The binder covered a largely hydrophobic surface on a bacterial Initiator Rep protein WH1 domain-containing protein. Several helices form most of this surface, bordered by loops near the target's N-terminus. All structures and outcomes described here were computed, and none was measured.

Target sequence: MNSDLIVMDNKLIRASYRLTTNELRLIYCAISKMPKNEPIDHKTPYYVTKEDFIKLGVEPKNVAREIRSACSDLIKRTVIIETPIGDLETHWLHNVLHFKSETFERLKKQYPDAKNDEEFINALRLHNLLDSLPIVVNSDDNVVARIVFHEDMMPYLSDLKSHFTQYFLSDCKGFSGA

Starting binder, a 64-residue minibinder: MSKKEELRQLARNNRAQFRRELEEIEAAAGGMSPKEYSAALQNAPFRLFLAFVEYMRKVAEALQ

Co-folded model of the target and the binder:
Amino acid sequence: MNSDLIVMDNKLIRASYRLTTNELRLIYCAISKMPKNEPIDHKTPYYVTKEDFIKLGVEPKNVAREIRSACSDLIKRTVIIETPIGDLETHWLHNVLHFKSETFERLKKQYPDAKNDEEFINALRLHNLLDSLPIVVNSDDNVVARIVFHEDMMPYLSDLKSHFTQYFLSDCKGFSGA
Amino acid sequence: MSKKEELRQLARNNRAQFRRELEEIEAAAGGMSPKEYSAALQNAPFRLFLAFVEYMRKVAEALQ
């Protein structure tokens, strides 16, 4: 194996070929939040904050709009995976949740179909979003979206994380205090 | 210079630029707020990530 070159699956390159900088910010944020030594679980939601994008160079006054736009673009990205029995056409993301409000009272106001708090909670449970409620209301005003990657993209995310970690760590050894 | 050698040099240049950026951040740290310092330390690895994605695209082109 060539030690100076990172060999990547051509399918991963094709999946990333047309991604914009903001879409790559979304992927980078998710990779940065993944456990280093654990398998990647496709069901894991990744919460995207204003601080995440600001730290990656996005202007603070535009950041919520840029996160929402990047999520809307990435959910539309299709990927074709060649298999021995045909072409599997799939997506980078399984779903995106764009948050409406950051306080519980504002969220309830925006969902009048629930007559009381119990019905509001049951609606979240029906959509498997109950775990997201404390995240958004306790976010310190910063959570904009929640993304879930498509199961078919897990091998590619794993490869990307692994190869970038090797690329990054091999040159940063002297700077890592941790 | 062969195509393989060009790609190796590109990878080395990208990593050297990242190392220089980190050194510059540390040299300027005394003039930064904690928030500015944290943002600088996170932005440089992201710029390296963007360079890495472009490097991957060039490697794939060379292997075709």
């Amino acid at each position: 194996m060539n030690s100076d070159l990172i060999v990547m699956d051509n399918k991963l390159i094709r999946a990333s070929y047309r991604l914009t900088t903001n879409e790559l910010r979304l992927i980078y944020c998710a990779i940065s939040k993944m456990p280093k030594n654990e398998p990647i679980d496709h069901k894991t939601p990744y919460y995207v904050t204003k601080e995440d994008f600001i730290k990656l160079g996005v202007e603070p006054k535009n950041v919520a709009r840029e996160i929402r736009s990047a999520c809307s673009d990435l959910i539309k990205r299709t990927v074709i995976i060649e298999t021995p029995i045909g072409d599997l056409e799939t997506h980078w993301l399984h779903n995106v949740l764009h948050f409406k409000s950051e306080t519980f009272e504002r969220l309830k106001k925006q969902y009048p179909d629930a007559k009381n708090d119990e019905e509001f909670i049951n609606a979240l449970r029906l959509h498997n979003l109950l775990d997201s409620l404390p995240i958004v209301v306790n976010s310190d005003d910063n959570v904009v979206a929640r993304i879930v990657f498509h199961e078919d993209m897990m091998p590619y995310l794993s490869d990307l994380k692994s190869h970038f970690t090797q690329y990054f760590l091999s040159d940063c050894k002297g700077f890592s205090g941790a | 210079m062969s195509k393989k050698e060009e790609l190796r040099q590109l990878a080395r240049n990208n990593r050297a630029q990242f190392r220089r950026e980190l050194e510059e951040i540390e040299a300027a740290a005394g003039g930064m707020s904690p928030k500015e310092y944290s943002a600088a330390l996170q932005n440089a690895p992201f710029r390296l990530f963007l360079a890495f994605v472009e490097y991957m695209r060039k490697v794939a082109e060379a292997l075709q």

The binder's second helix lay across the target's Leu24, Tyr28, Leu160, Phe164 and Tyr167, while its first helix reached Leu5 and the region around Phe168. Below, binder residues are spelled out and target residues take three-letter names. Each round was compared with the current lead, the best design up to that point.

## Round 1

The edits were arginine 8 to lysine and leucine 50 to methionine. The arginine had rested against the target's Asp4 and Leu5, and the leucine against Thr21 and Leu24. Predicted binding improved, and this variant became the current lead. Lysine 8 formed a salt bridge with Asp4, methionine 50 kept Thr21, and phenylalanines 46 and 49 gained Leu24 and Ile31, respectively. Either the charge pairing or the adjusted packing could explain the gain.

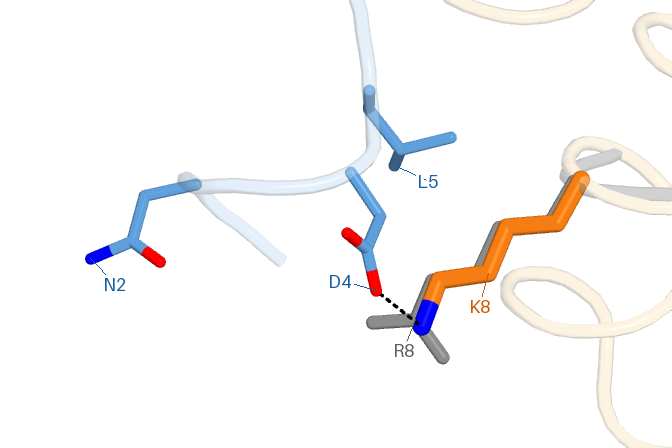
Arginine 8 to lysine beside Asp4 and Leu5, with the old side chain gray, the new one orange and target residues blue. Each close-up shows one of several predicted models, with close polar atoms joined by dashes; some don't hold up in repeat predictions, and the text doesn't count them.

## Round 2

Serine 38 to arginine was combined with phenylalanine 52 to isoleucine and arginine 57 to leucine. The serine had only grazed Lys55, the phenylalanine had nestled among Leu160, His163, Phe164 and Tyr167, and the arginine had hydrogen-bonded to the Tyr17 backbone. By the model, the variant was far less likely to bind, and it was dropped. It could not be placed reliably on the target. Losing a ring from an aromatic patch is one plausible cause.

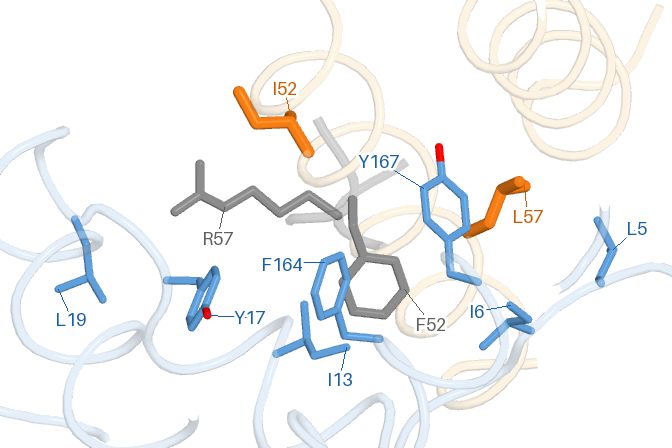
Phenylalanine 52 to isoleucine and arginine 57 to leucine, laid onto the earlier pose near Tyr17, Phe164 and Tyr167.

## Round 3

Lysine 8 to glutamine replaced the salt-bridge partner of Asp4, and phenylalanine 18 to methionine replaced a ring touching Phe168. The pair was predicted to impair binding and was not kept. Glutamine 8 made no lasting contact, while methionine 18 met Tyr167, Asp171 and Cys172 instead. The lost charge pair and aromatic contact may both have mattered.

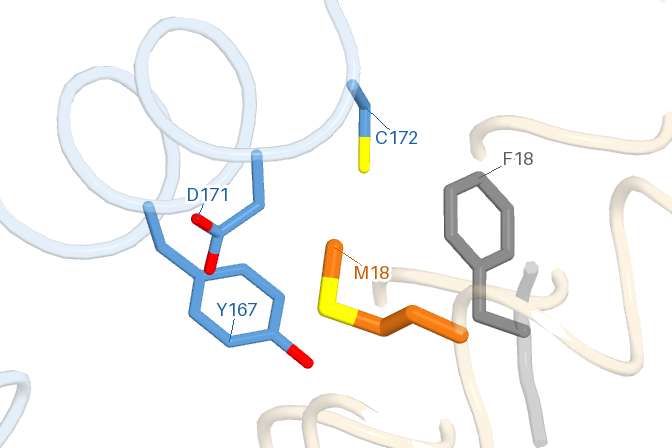
Phenylalanine 18 to methionine near Tyr167, Asp171 and Cys172, with the old binder laid onto the new pose.

## Round 4

This round tested leucine 22 to isoleucine and phenylalanine 49 to leucine. The leucine had touched Phe175, and the phenylalanine had filled a pocket lined by Leu24, Tyr28, Ile31, Leu160 and Phe164. Predicted binding was sharply reduced, so the current lead stood. No dependable pose emerged, perhaps because leucine was too small for that pocket.

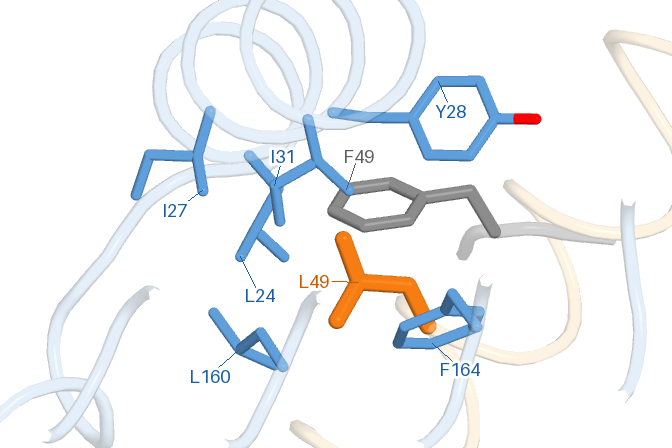
Phenylalanine 49 to leucine among Leu24, Tyr28, Ile31, Leu160 and Phe164.

## Round 5

The edits were leucine 7 to phenylalanine, valine 59 to isoleucine and glutamine 64 to isoleucine. Leucine 7 had brushed Leu5, valine 59 had brushed Ile6 and Val7, and glutamine 64 had leaned on Arg14. The variant was predicted to bind much more weakly and was discarded. Its placement was uncertain, and these peripheral contacts do not explain so large an effect.

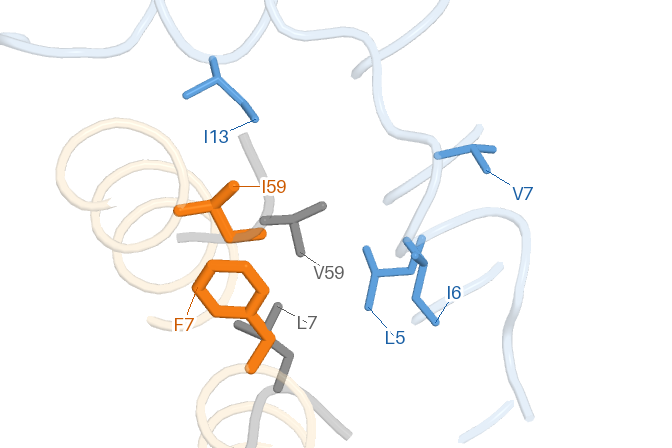
Valine 59 to isoleucine and leucine 7 to phenylalanine near Leu5, Ile6 and Val7.

## Round 6

Arginine 19 to histidine altered a hydrogen-bond donor to the Asp171 backbone, and phenylalanine 49 to methionine revisited the pocket between Tyr28 and Phe164. The model rated this variant far less likely to bind, and neither edit was retained. Again there was no reliable pose. A flexible chain may substitute poorly for the broad ring at position 49, although the histidine could also have contributed.

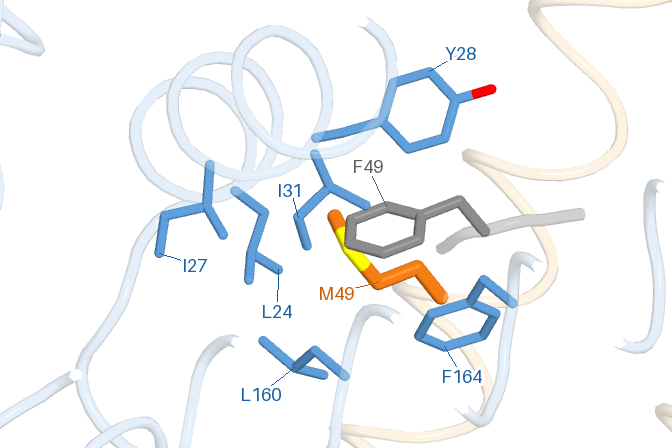
Phenylalanine 49 to methionine among Leu24, Tyr28, Ile31, Leu160 and Phe164.

## Round 7

Lysine 8 to glutamate came with arginine 57 to phenylalanine and glutamine 64 to methionine. The old residues had contacted Asp4, Tyr17 and Arg14, respectively. Together the edits were predicted to impair binding severely, and they were set aside. The model found no convincing arrangement. Glutamate might be repelled by Asp4, and a phenylalanine side chain cannot donate the arginine's hydrogen bond.

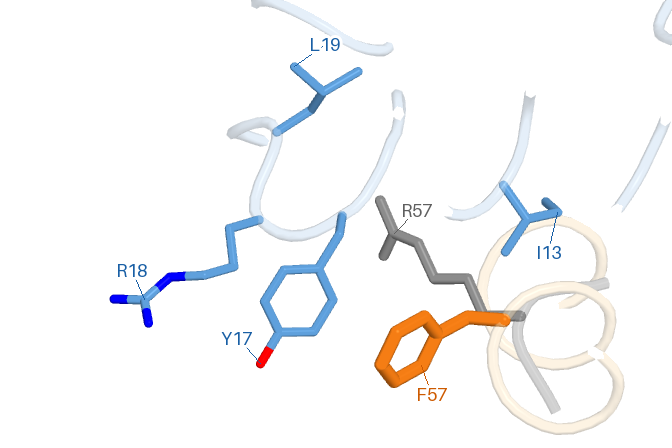
Arginine 57 to phenylalanine near Ile13, Tyr17, Arg18 and Leu19.

## Round 8

The edits were asparagine 14 to aspartate, asparagine 43 to glutamine and proline 45 to histidine. Asparagine 14 had hydrogen-bonded to Tyr167, asparagine 43 had skimmed Lys55 through Gly57, and the proline had lightly touched Tyr28 and Phe164. This variant was predicted to bind more tightly and became the current lead.

Aspartate 14 kept the hydrogen bond and also packed against Tyr167. Glutamine 43 bonded to the Lys55 backbone and lay against Leu56 and Gly57, probably thanks to its extra length. Histidine 45 made only slight contact, though removing proline may have steadied the helix. Arginine 57 lost its bond to Tyr17, suggesting that this bond was dispensable.

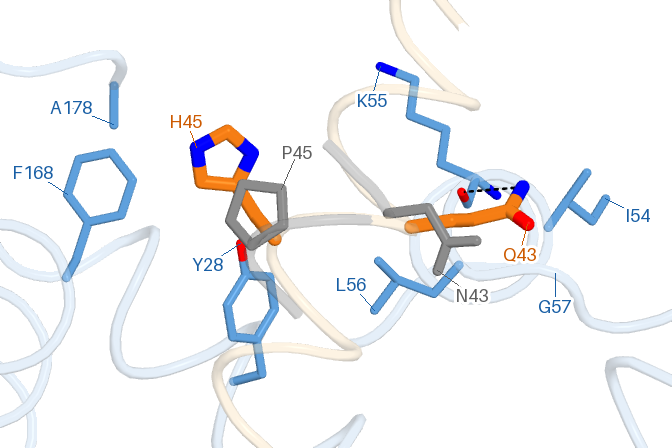
Asparagine 43 to glutamine and proline 45 to histidine near Tyr28, Lys55, Leu56 and Gly57.

## Round 9

Phenylalanine 49 to histidine and phenylalanine 52 to leucine changed neighboring rings that both touched Leu160 and Phe164. Predicted binding fell steeply, leaving the current lead in place. No trustworthy pose was obtained. As in earlier rounds, smaller or more polar side chains appeared ill suited to this hydrophobic center.

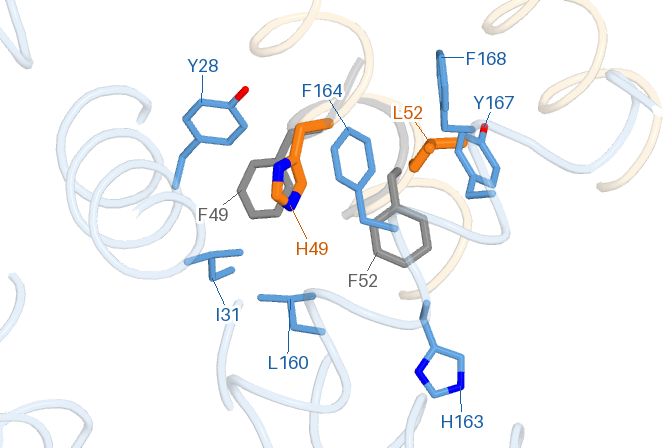
Phenylalanine 49 to histidine and phenylalanine 52 to leucine, laid onto the earlier pose near Tyr28, Leu160, Phe164 and Tyr167.

## Round 10

This round paired lysine 35 to isoleucine with tyrosine 55 to arginine. The lysine had formed a salt bridge with Glu51, and the tyrosine had rested on Tyr167. The variant was much less likely to bind, by the model, and was not kept. Neither new residue held a steady contact, the binder shifted, and aspartate 14 lost Tyr167. The old residues may have helped fix the binder's orientation.

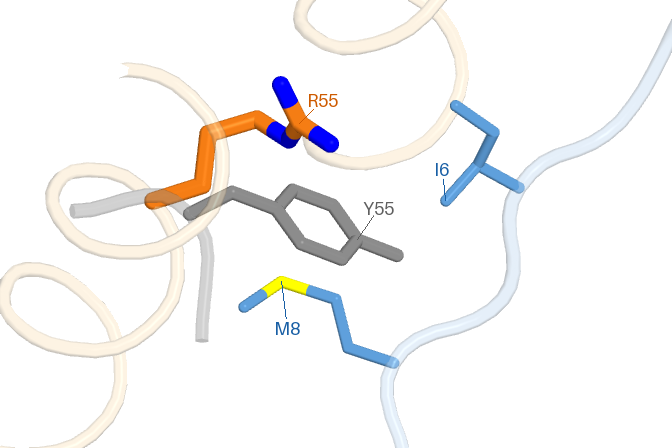
Tyrosine 55 to arginine near Ile6 and Met8, with the old binder laid onto the new pose.

## Round 11

The edits were methionine 50 to leucine, phenylalanine 52 to tyrosine and methionine 56 to glutamine. Methionine 50 had touched Thr21, phenylalanine 52 had sat among Leu160, His163, Phe164 and Tyr167, and methionine 56 had grazed Met8 and Ile13. Predicted binding was reduced, and the current lead stayed. Leucine 50 moved to Leu24, glutamine 56 met Ile13, and tyrosine 52 lost Leu160. The added hydroxyl may have fitted poorly in this nonpolar site.

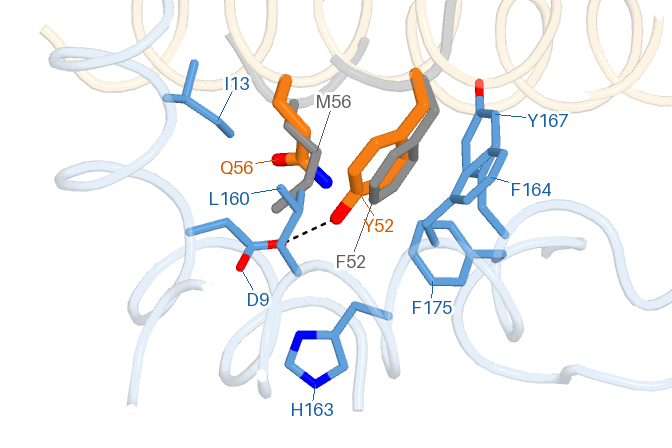
Phenylalanine 52 to tyrosine and methionine 56 to glutamine near Ile13, Leu160, Phe164 and Tyr167.

## Round 12

Aspartate 14 to lysine, arginine 15 to tyrosine and phenylalanine 18 to tyrosine all fell in the first helix. The aspartate had bonded to Tyr167, the arginine to its backbone, and the phenylalanine had touched Phe168. The variant was predicted to bind more weakly and was dropped. Lysine 14 and tyrosine 18 made no stable contacts, while tyrosine 15 reached Leu169, Cys172 and Lys173. That packing apparently did not make up for the lost hydrogen bonds.

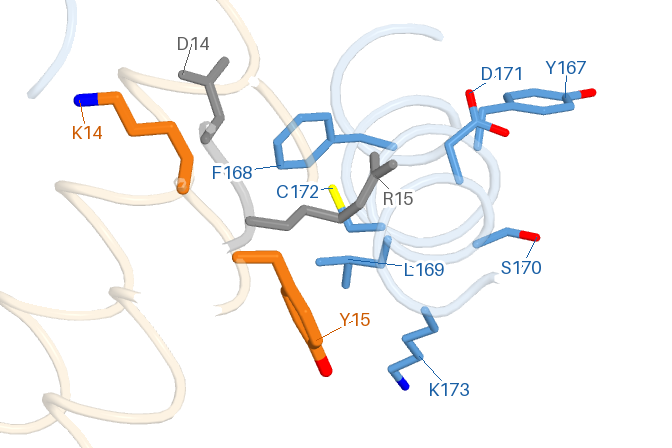
Arginine 15 to tyrosine and aspartate 14 to lysine beside the target stretch from Tyr167 to Lys173.

## Round 13

Glutamine 42 to serine was paired with methionine 56 to glutamine. The glutamine had lightly touched Tyr28, Lys55 and Leu56, and the methionine had skimmed Met8 and Ile13. The edits were predicted to improve binding, and both were carried forward. Serine 42 settled against Lys55, and glutamine 56 hydrogen-bonded to the backbone of Ile6 and Met8. An amide can satisfy exposed loop backbone far better than methionine can. The same edit made no such bonds in round 11, so its value probably depended on its neighbors.

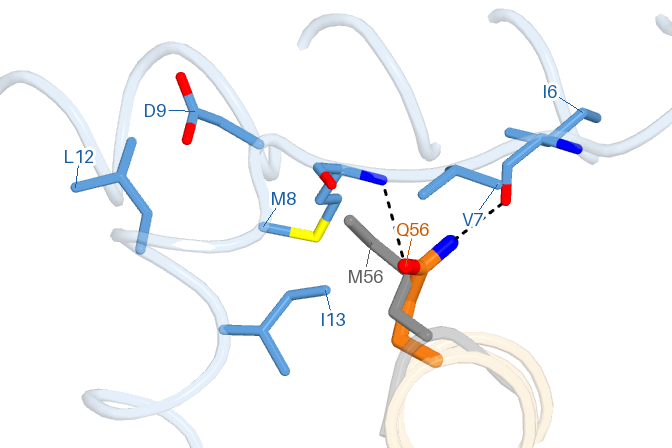
Methionine 56 to glutamine beside Ile6, Val7 and Met8.

## Round 14

The edits were lysine 8 to arginine and alanine 11 to glycine. The lysine had paired with Asp4 and touched Leu5, and the alanine had rested on Tyr167. Predicted binding was essentially unchanged, and the current lead was retained. Arginine 8 traded the salt bridge for a bond to the Ser3 backbone, while glycine 11 only brushed Tyr167. Position 8 seemed to tolerate either long, positive side chain.

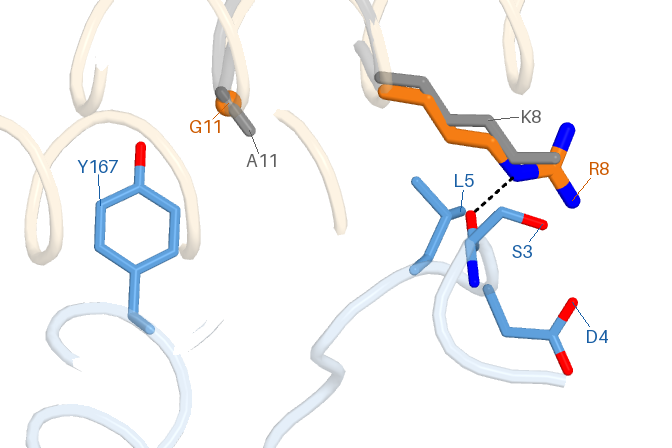
Lysine 8 to arginine and alanine 11 to glycine near Ser3, Asp4, Leu5 and Tyr167.

## Round 15

This round combined phenylalanine 46 to isoleucine, leucine 48 to phenylalanine and leucine 63 to isoleucine. Phenylalanine 46 had spanned Thr21, Leu24, Arg25, Tyr28 and Leu56. Leucine 48 had touched Phe164, Tyr167 and Phe168, and leucine 63 had touched Val7. Predicted binding was greatly reduced, and the variant was discarded. Isoleucine 46 lost Thr21 and Leu24, isoleucine 63 left Val7, and phenylalanine 48 gained no partners. Glutamine 43 also lost its backbone bond. An underfilled site at position 46 may account for part of the decline.

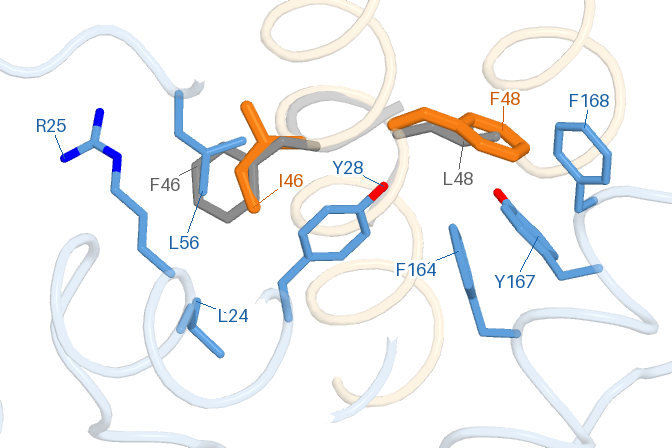
Phenylalanine 46 to isoleucine and leucine 48 to phenylalanine near Leu24, Tyr28, Phe164 and Phe168.

## Round 16

Serine 38 to alanine accompanied phenylalanine 46 to glutamine and leucine 48 to isoleucine. The serine had grazed Lys55, the phenylalanine had occupied the site beside Tyr28, and the leucine had lain against Phe164, Tyr167 and Phe168. By the model, the variant was far less likely to bind, so it was not adopted. Its pose was unresolved. Polar glutamine probably could not replace the ring's packing, and branched isoleucine may have suited the helix less well.

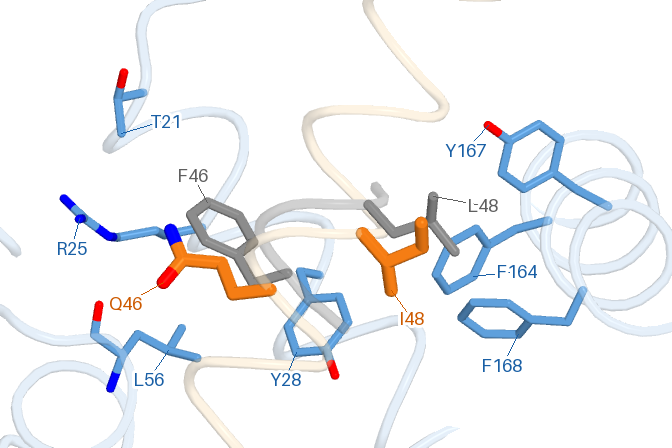
Phenylalanine 46 to glutamine and leucine 48 to isoleucine near Arg25, Tyr28, Phe164 and Tyr167.

## Round 17

The edits were lysine 8 to arginine and phenylalanine 46 to tryptophan. The lysine had paired with Asp4, and the phenylalanine had reached from Thr21 and Leu24 to Leu56. This variant was predicted to bind more weakly and was not kept. Arginine maintained the salt bridge and tryptophan kept the ring's partners, but phenylalanine 49 lost Ile31 and glutamine 43 lost Gly57. Since arginine 8 seemed tolerated in round 14, crowding by tryptophan is the likelier cause.

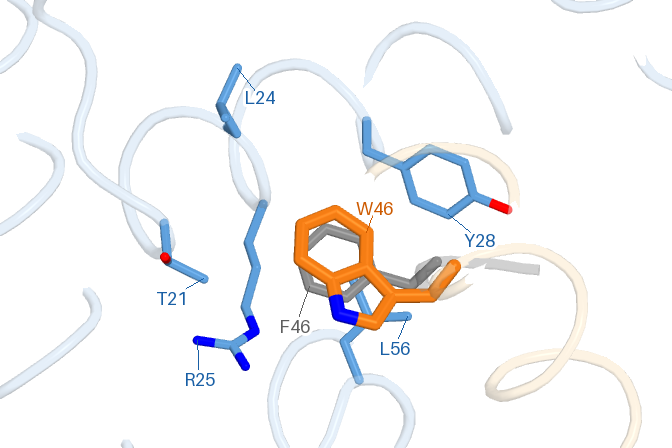
Phenylalanine 46 to tryptophan among Thr21, Leu24, Arg25, Tyr28 and Leu56.

## The resulting design

The best design came from round 13 and carried the edits of rounds 1, 8 and 13. It had a confidently modelled interface and was predicted to bind far more tightly than the starting binder.

Final sequence: MSKKEELKQLARNDRAQFRRELEEIEAAAGGMSPKEYSAALSQAHFRLFMAFVEYQRKVAEALQ

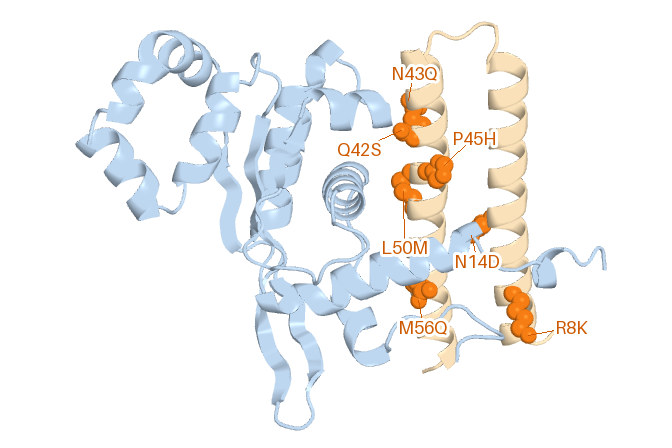
The final complex, with the target pale blue, the binder pale orange and side chains that differ from the start as orange spheres.

## What the target wants

The predictions favor a hydrophobic center on the binder's second helix. Phenylalanine 46 covers the site around Leu24, Tyr28 and Leu56, phenylalanine 49 sits between Tyr28 and Phe164, and phenylalanine 52 meets Leu160, Phe164 and Tyr167. Leucine 48 and tyrosine 55 add further packing around Tyr167.

At the rim, they favor polar side chains with matching partners: a positive residue at position 8 near Asp4, lysine 35 opposite Glu51, aspartate 14 at Tyr167, and glutamines 43 and 56 reaching exposed target backbone.

The predictions argue against making the central phenylalanines smaller, bulkier or more polar, and against removing the positive charges at positions 8 and 35. Because every round combined edits, these preferences remain inferences for any single position.